Side-chain chemistry at the interface between a minibinder and QatB

The site studied on QatB, a protein associated with the Qat anti-phage system of Pseudomonadaceae, posed a problem of mixed chemistry. Its largely helical surface placed hydrophobic side chains among many glutamates and aspartates, so a binder had to cover the nonpolar patches while leaving the nearby carboxylates either water or a polar partner.

The target sequence was: MGASRATASKLLSFFGDVQRNGAAETLRRLQLTVAPGQPASQVLLTLLEFICPPGGAIDEGVARQAALNTIAELDEAGSGSFEDMTQADRQNFFLDFVANSIESMIMADLGGRGITIPDDVEAVERIQSQLSSFIMGCTRGQLANRLEQWPAPTDQEVNQVTSAIYEAAFDLIATAAEGLE

The starting minibinder, 73 residues long, was: SSFERRFERLADRAYRIIRILRRVRAEGLFTPALRRTARNLREWLESQVARSGGSPALRRRFEQLAEQLRQII

All structures and binding outcomes described here were predicted computationally, and none was measured. Each variant was made from, and compared with, the best design up to that point, called the working design.

The first variant swapped binder Leu21 to Asn and Asn40 to Met, and predicted affinity fell sharply. Leu21, on the first helix, had rested against target Leu45, while Asn40, on the second, had only grazed the target. The variant could not be placed reliably. An amide would be a poor partner for leucine, although the methionine may also have contributed.

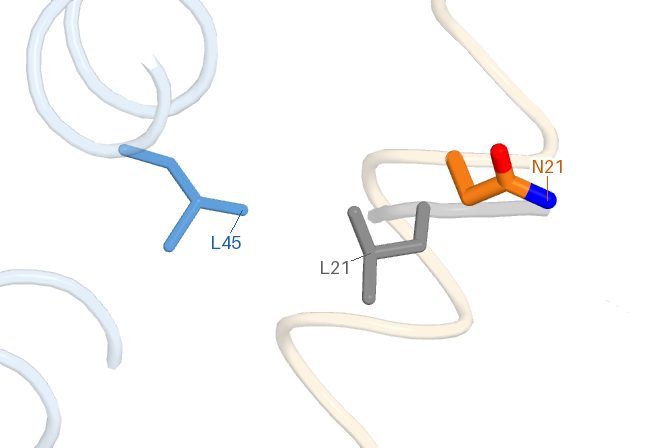
Binder Leu21 to Asn is overlaid on the earlier pose beside target Leu45, with the old side chain gray, the new one orange and the target blue. Throughout, dashed lines are the polar contacts of just the one model drawn; only those that persist from model to model count as bonds in the text.

Swapping Val24 to Asn and Ala33 to Tyr was predicted to impair binding. Val24 had contacted target Gln42, and Ala33 had brushed target Thr46, Glu49 and Phe50. No dependable complex emerged, so crowding by the much larger tyrosine remained only a possible explanation.

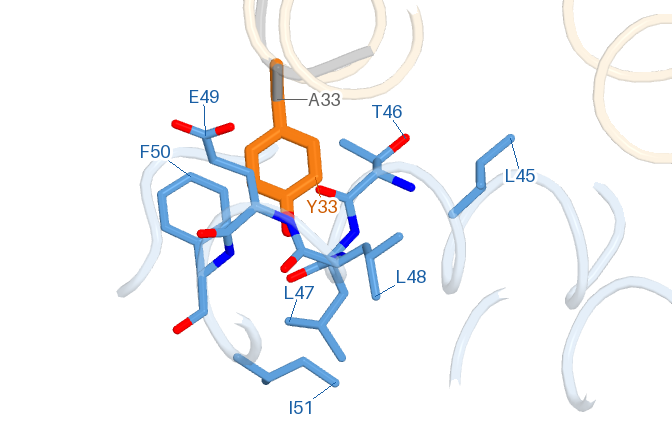
Binder Ala33 to Tyr is overlaid on the earlier pose near target Thr46, Glu49 and Phe50.

With Arg16 to Asn, Ile17 to Thr and Asn40 to Glu, predicted affinity fell steeply, and the binding geometry became uncertain. Ile17 had occupied a hydrophobic patch formed by target Leu45, Leu68, Ile71 and Ala72, and Arg16 had made a salt bridge to target Asp75. Threonine would probably cover that patch poorly, while Glu40 might repel target Glu49.

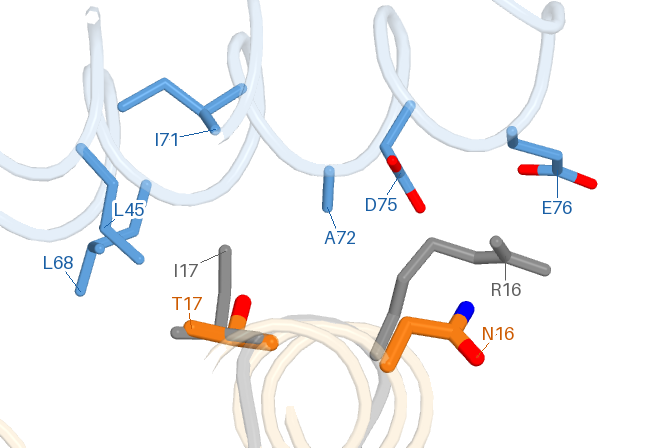
Binder Ile17 to Thr and Arg16 to Asn are overlaid on the earlier pose near target Leu45, Leu68 and Asp75.

The combination of Arg16 to Gln, Ile17 to Leu and Leu21 to Ile was predicted to diminish binding greatly. It yielded no trustworthy pose. Leucine and isoleucine differ only in branching, so the fit around target Leu45 may depend on shape, though the charge at position 16 was removed too.

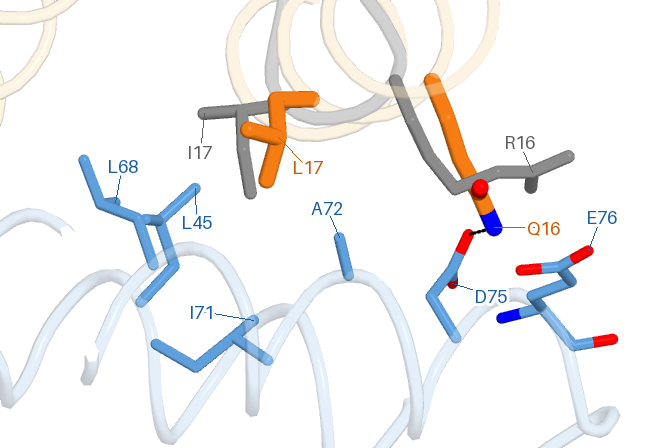
Binder Ile17 to Leu and Arg16 to Gln appear with target Leu45, Ile71 and Asp75.

Ile20 to Val, Leu34 to Arg and Trp44 to His were together predicted to impair binding severely. Ile20 and Leu34 had both lain against target Leu45, and Trp44 against target Gln65. The new arrangement was unresolved, but smaller side chains and a charge beside that leucine plausibly spoiled the packing.

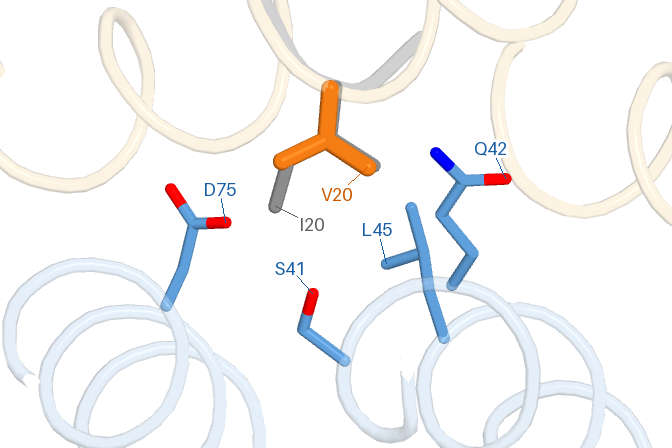
Binder Ile20 to Val is shown with target Gln42, Leu45 and Asp75.

Swapping Arg16 to Ala and Glu43 to Gly was predicted to improve binding, and this variant replaced the start as the working design. The contacts did not explain the gain. Ala16 gave up the salt bridge to target Asp75, and position 43 had no lasting contact before or after. Binder Thr37 gained packing against target Glu49, but Arg13 and Arg36 lost their salt bridges.

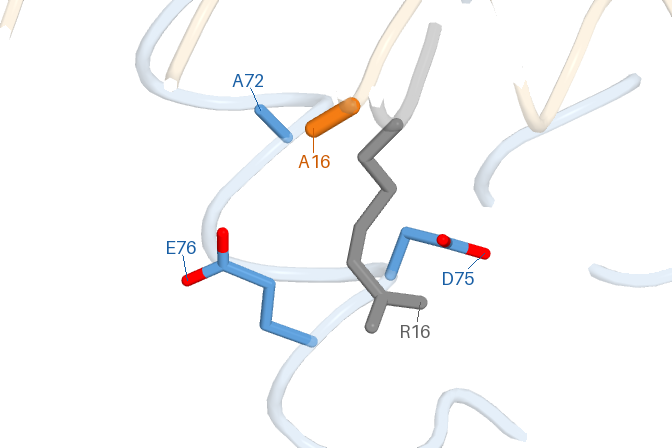
Binder Arg16 to Ala is shown with target Ala72, Asp75 and Glu76.

When Ile20 to His was paired with Thr37 to Phe, predicted affinity fell markedly. Both original residues had touched target Leu45, and Thr37 had also hydrogen-bonded to target Glu49. Phenylalanine cannot make that side-chain bond, and the rings may have been too bulky, although there was no reliable structure to confirm this.

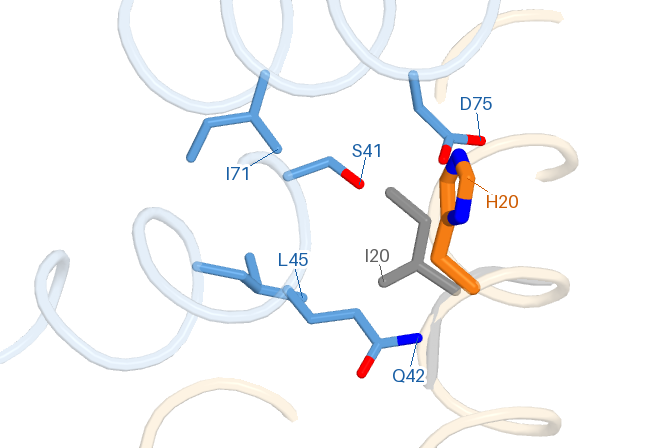
Binder Ile20 to His is overlaid on the earlier pose near target Gln42, Leu45 and Asp75.

A variant carrying Arg6 to Ile, Leu10 to Phe and Leu41 to Ala was predicted to diminish binding strongly. Arg6 had met target Met107, Leu10 had met target Gln65, and Leu41 had lightly touched target Leu68. With the new pose undetermined, the loss could not be traced to any one swap.

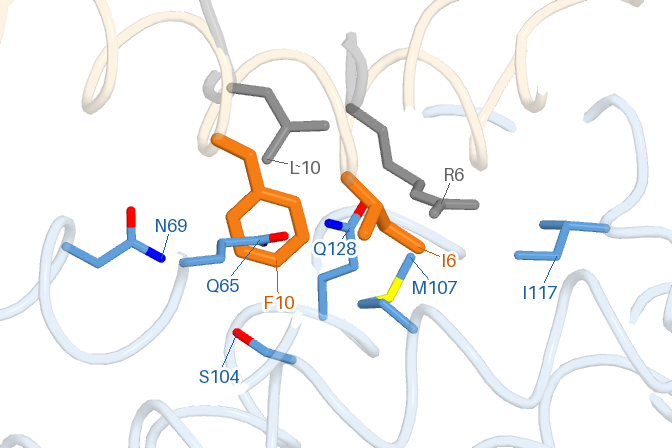
Binder Arg6 to Ile and Leu10 to Phe appear with target Gln65, Asn69 and Met107.

After the swaps Arg6 to Tyr, Arg36 to Pro and Leu41 to Asn, predicted affinity fell far below that of the working design. Arg36 had lain against target Glu49, and the variant had no well-defined placement. Proline lacks the backbone hydrogen that a helix needs, so it may have distorted the second helix, where Asn41 also replaced a hydrophobic residue.

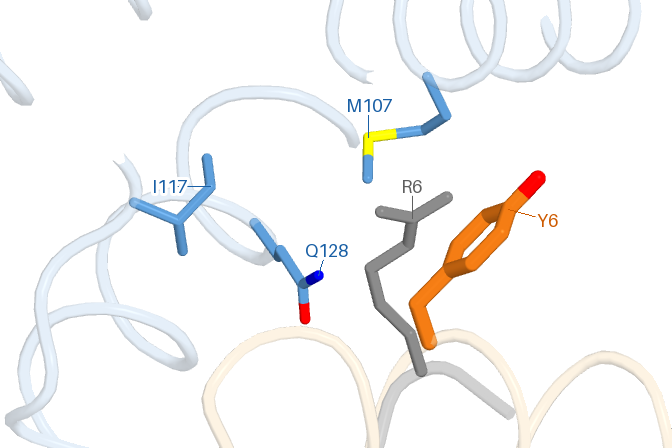
Binder Arg6 to Tyr is shown with target Met107, Ile117 and Gln128.

Combining Arg6 to Tyr with Arg13 to Lys and Asn40 to Lys was predicted to boost binding greatly, and all three swaps were carried forward. Tyr6 kept the contact with target Met107 and added Glu103 and Gln128. Lys13 reached beyond target Asn69 to Ala72 and Glu73. Lys40 replaced a hydrogen bond to target Glu49 with a salt bridge and hydrogen-bonded to the backbone of target Pro54, despite the nearby positive charge of target Arg64. Binder Phe3 also gained contacts with target Met107, Leu110 and Ile117. Fuller coverage of this second hydrophobic patch probably helped, though no swap was isolated. Tyr6 was common to this variant and the previous one, suggesting that the earlier loss arose from Pro36 or Asn41.

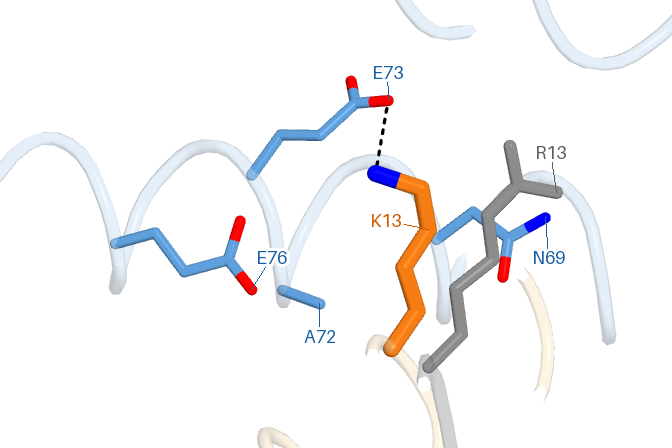
Binder Arg13 to Lys is shown with target Asn69, Ala72 and Glu73.

With Ala16 to Arg, Val24 to Leu and Leu29 to Arg, predicted affinity rose, giving a new working design. Arg16 recovered its salt bridge to target Asp75, Leu24 maintained the contact with target Gln42, and Arg29, in a loop, only skimmed target Ala35 and Gln38. The restored ion pair may have helped, although binder Lys40 lost its own. Since removing Arg16 had also accompanied a gain, its value either depended on context or was masked by the other swaps.

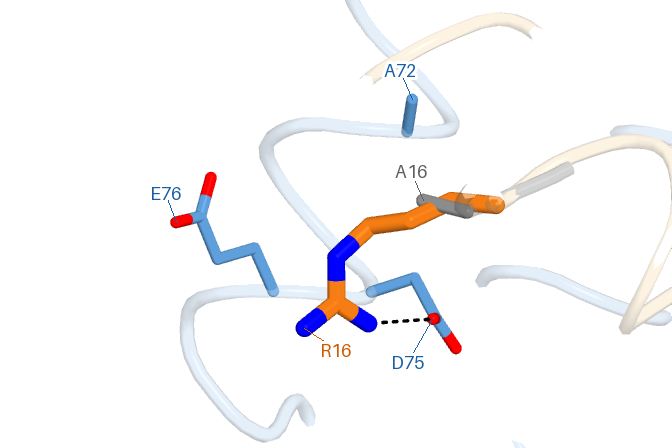
Binder Ala16 to Arg is shown with target Ala72, Asp75 and Glu76.

Phe3 to Leu, Arg5 to Ser and Lys40 to Leu were jointly predicted to impair binding. Phe3 had nestled among target Met107, Leu110, Ile117, Val124, Gln128 and Ile173, whereas Leu3 contacted target Glu125 instead. Ser5 lost the arginine's salt bridge to target Glu122, and Leu40 stayed against target Arg64. The altered contacts near the binder's N-terminus therefore seemed the likelier cause.

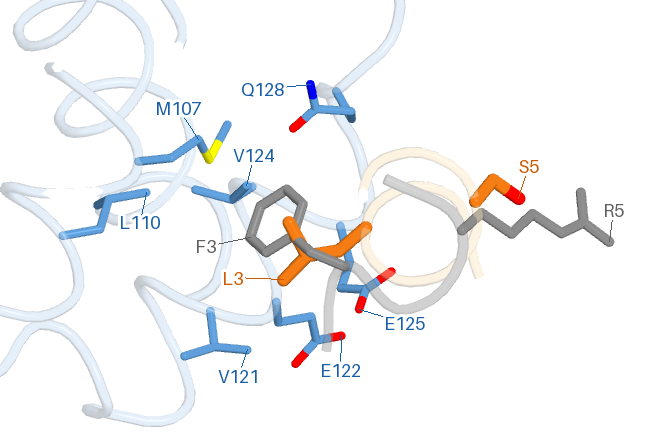
Binder Phe3 to Leu and Arg5 to Ser appear with target Met107, Glu122 and Glu125.

On swapping Leu10 to Phe and Leu24 to Val, predicted affinity fell sharply. Leu10 had scarcely reached target Asn69, while Phe10 leaned on target Gln65, and Val24 still met target Gln42. The salt bridge of binder Arg9 moved from target Glu125 to Glu103, and that of Lys13 from target Glu73 to Glu76, hinting that the ring shifted the first helix.

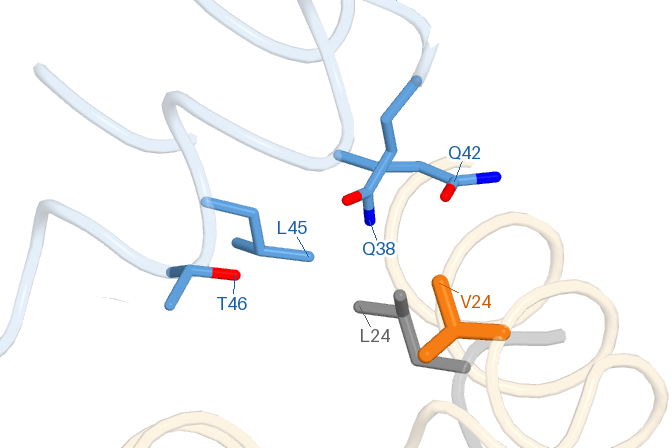
Binder Leu24 to Val is shown with target Gln38, Gln42 and Leu45.

The pair Leu10 to Tyr and Arg16 to Lys was predicted to diminish binding substantially. Tyr10 pressed against target Asn69, and Lys16 paired with target Glu76 in place of Asp75. Farther away, binder Phe3 lost contact with target Val124, Gln128 and Ile173. Added bulk at position 10 may again have disturbed the seating of the helix.

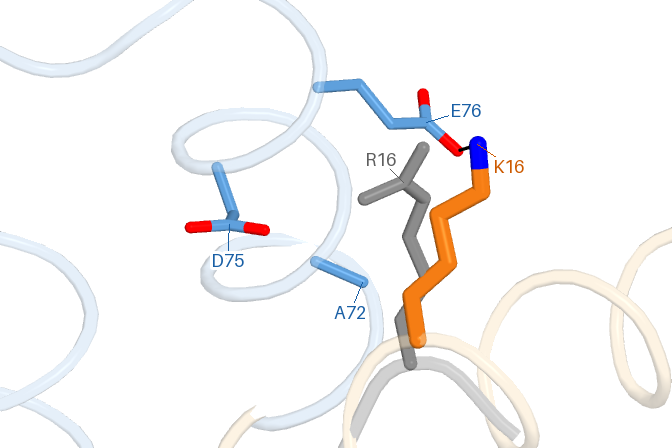
Binder Arg16 to Lys is shown with target Ala72, Asp75 and Glu76.

Swapping Phe3 to Leu, Leu21 to Lys and Leu34 to Ala was predicted to impair binding severely. No credible complex was obtained. Phe3 had covered the patch around target Met107, and both leucines had touched target Leu45, so the swaps probably weakened both hydrophobic regions at once.

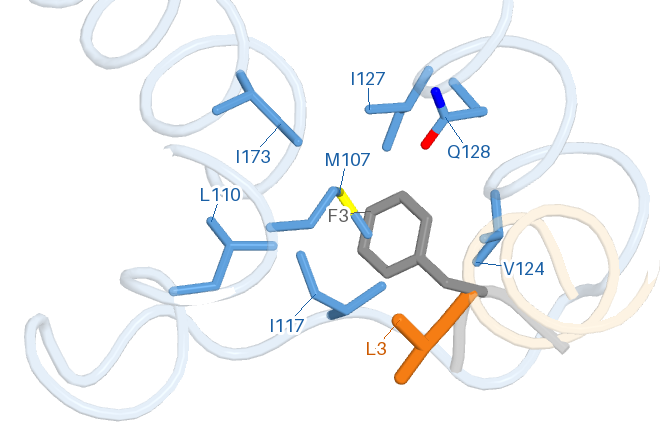
Binder Phe3 to Leu is overlaid on the earlier pose near target Met107, Leu110 and Ile117.

With Ser1 to Thr, Ser2 to Met and Ile20 to Leu, predicted affinity fell. Thr1 reached target Val121, and Met2 kept the contact with target Ile117. Leu20 retained target Leu45 and Asp75 but lost Gln42, while binder Ile17 parted from target Leu45 and Arg9 lost its bridge to target Glu125. The change in branching may have loosened the central packing.

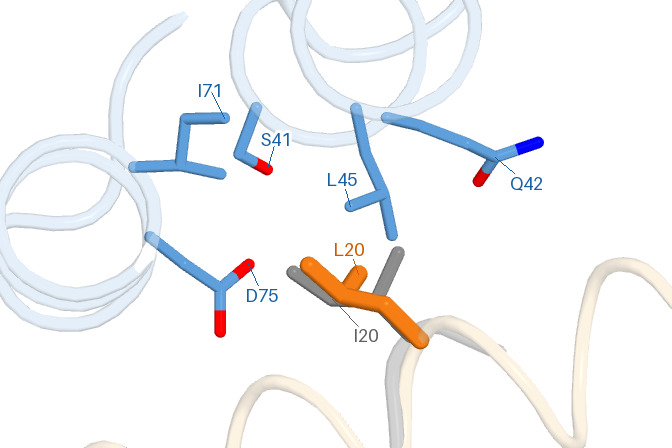
Binder Ile20 to Leu is shown with target Gln42, Leu45 and Asp75.

The best design overall carried Arg6 to Tyr, Arg13 to Lys, Val24 to Leu, Leu29 to Arg, Asn40 to Lys and Glu43 to Gly, with Arg16 restored. Its interface was modelled with confidence, and its predicted affinity was far above that of the start.

Its sequence was: SSFERYFERLADKAYRIIRILRRLRAEGRFTPALRRTARKLRGWLESQVARSGGSPALRRRFEQLAEQLRQII

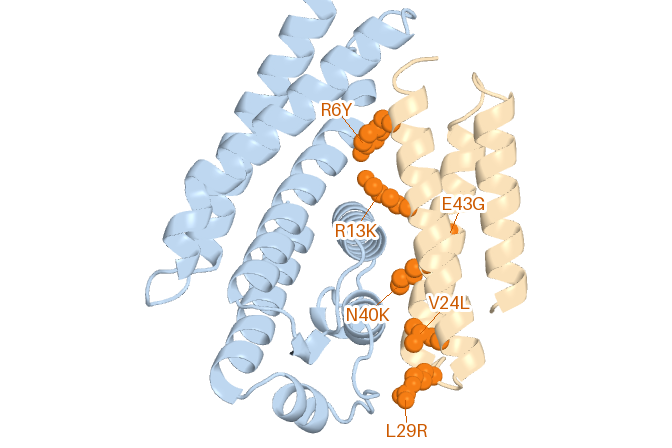
The whole final complex is shown with the target pale blue, the binder pale orange and the side chains that differ from the start as orange spheres.

The predictions favored a binder that covered both hydrophobic patches. Around target Leu45, this meant aliphatic side chains at binder Ile17, Ile20, Leu21 and Leu34, with isoleucine apparently preferred to leucine at 17 and 20. Around target Met107, it meant the aromatic rings of binder Phe3 and Tyr6. Basic side chains matched the surrounding acids, with binder Arg5, Arg9, Lys13, Arg16 and Arg36 paired to target Glu122, Glu125, Glu73, Asp75 and Glu49, respectively, although predicted affinity did not simply follow salt bridging. Because swaps always came in groups, each positional preference remained an inference. Within that limit, the predictions disfavored polar or smaller residues in the aliphatic cluster, leucine at position 3, aromatic rings at 10, 33 or 37, loss of Leu41, and proline within the second helix.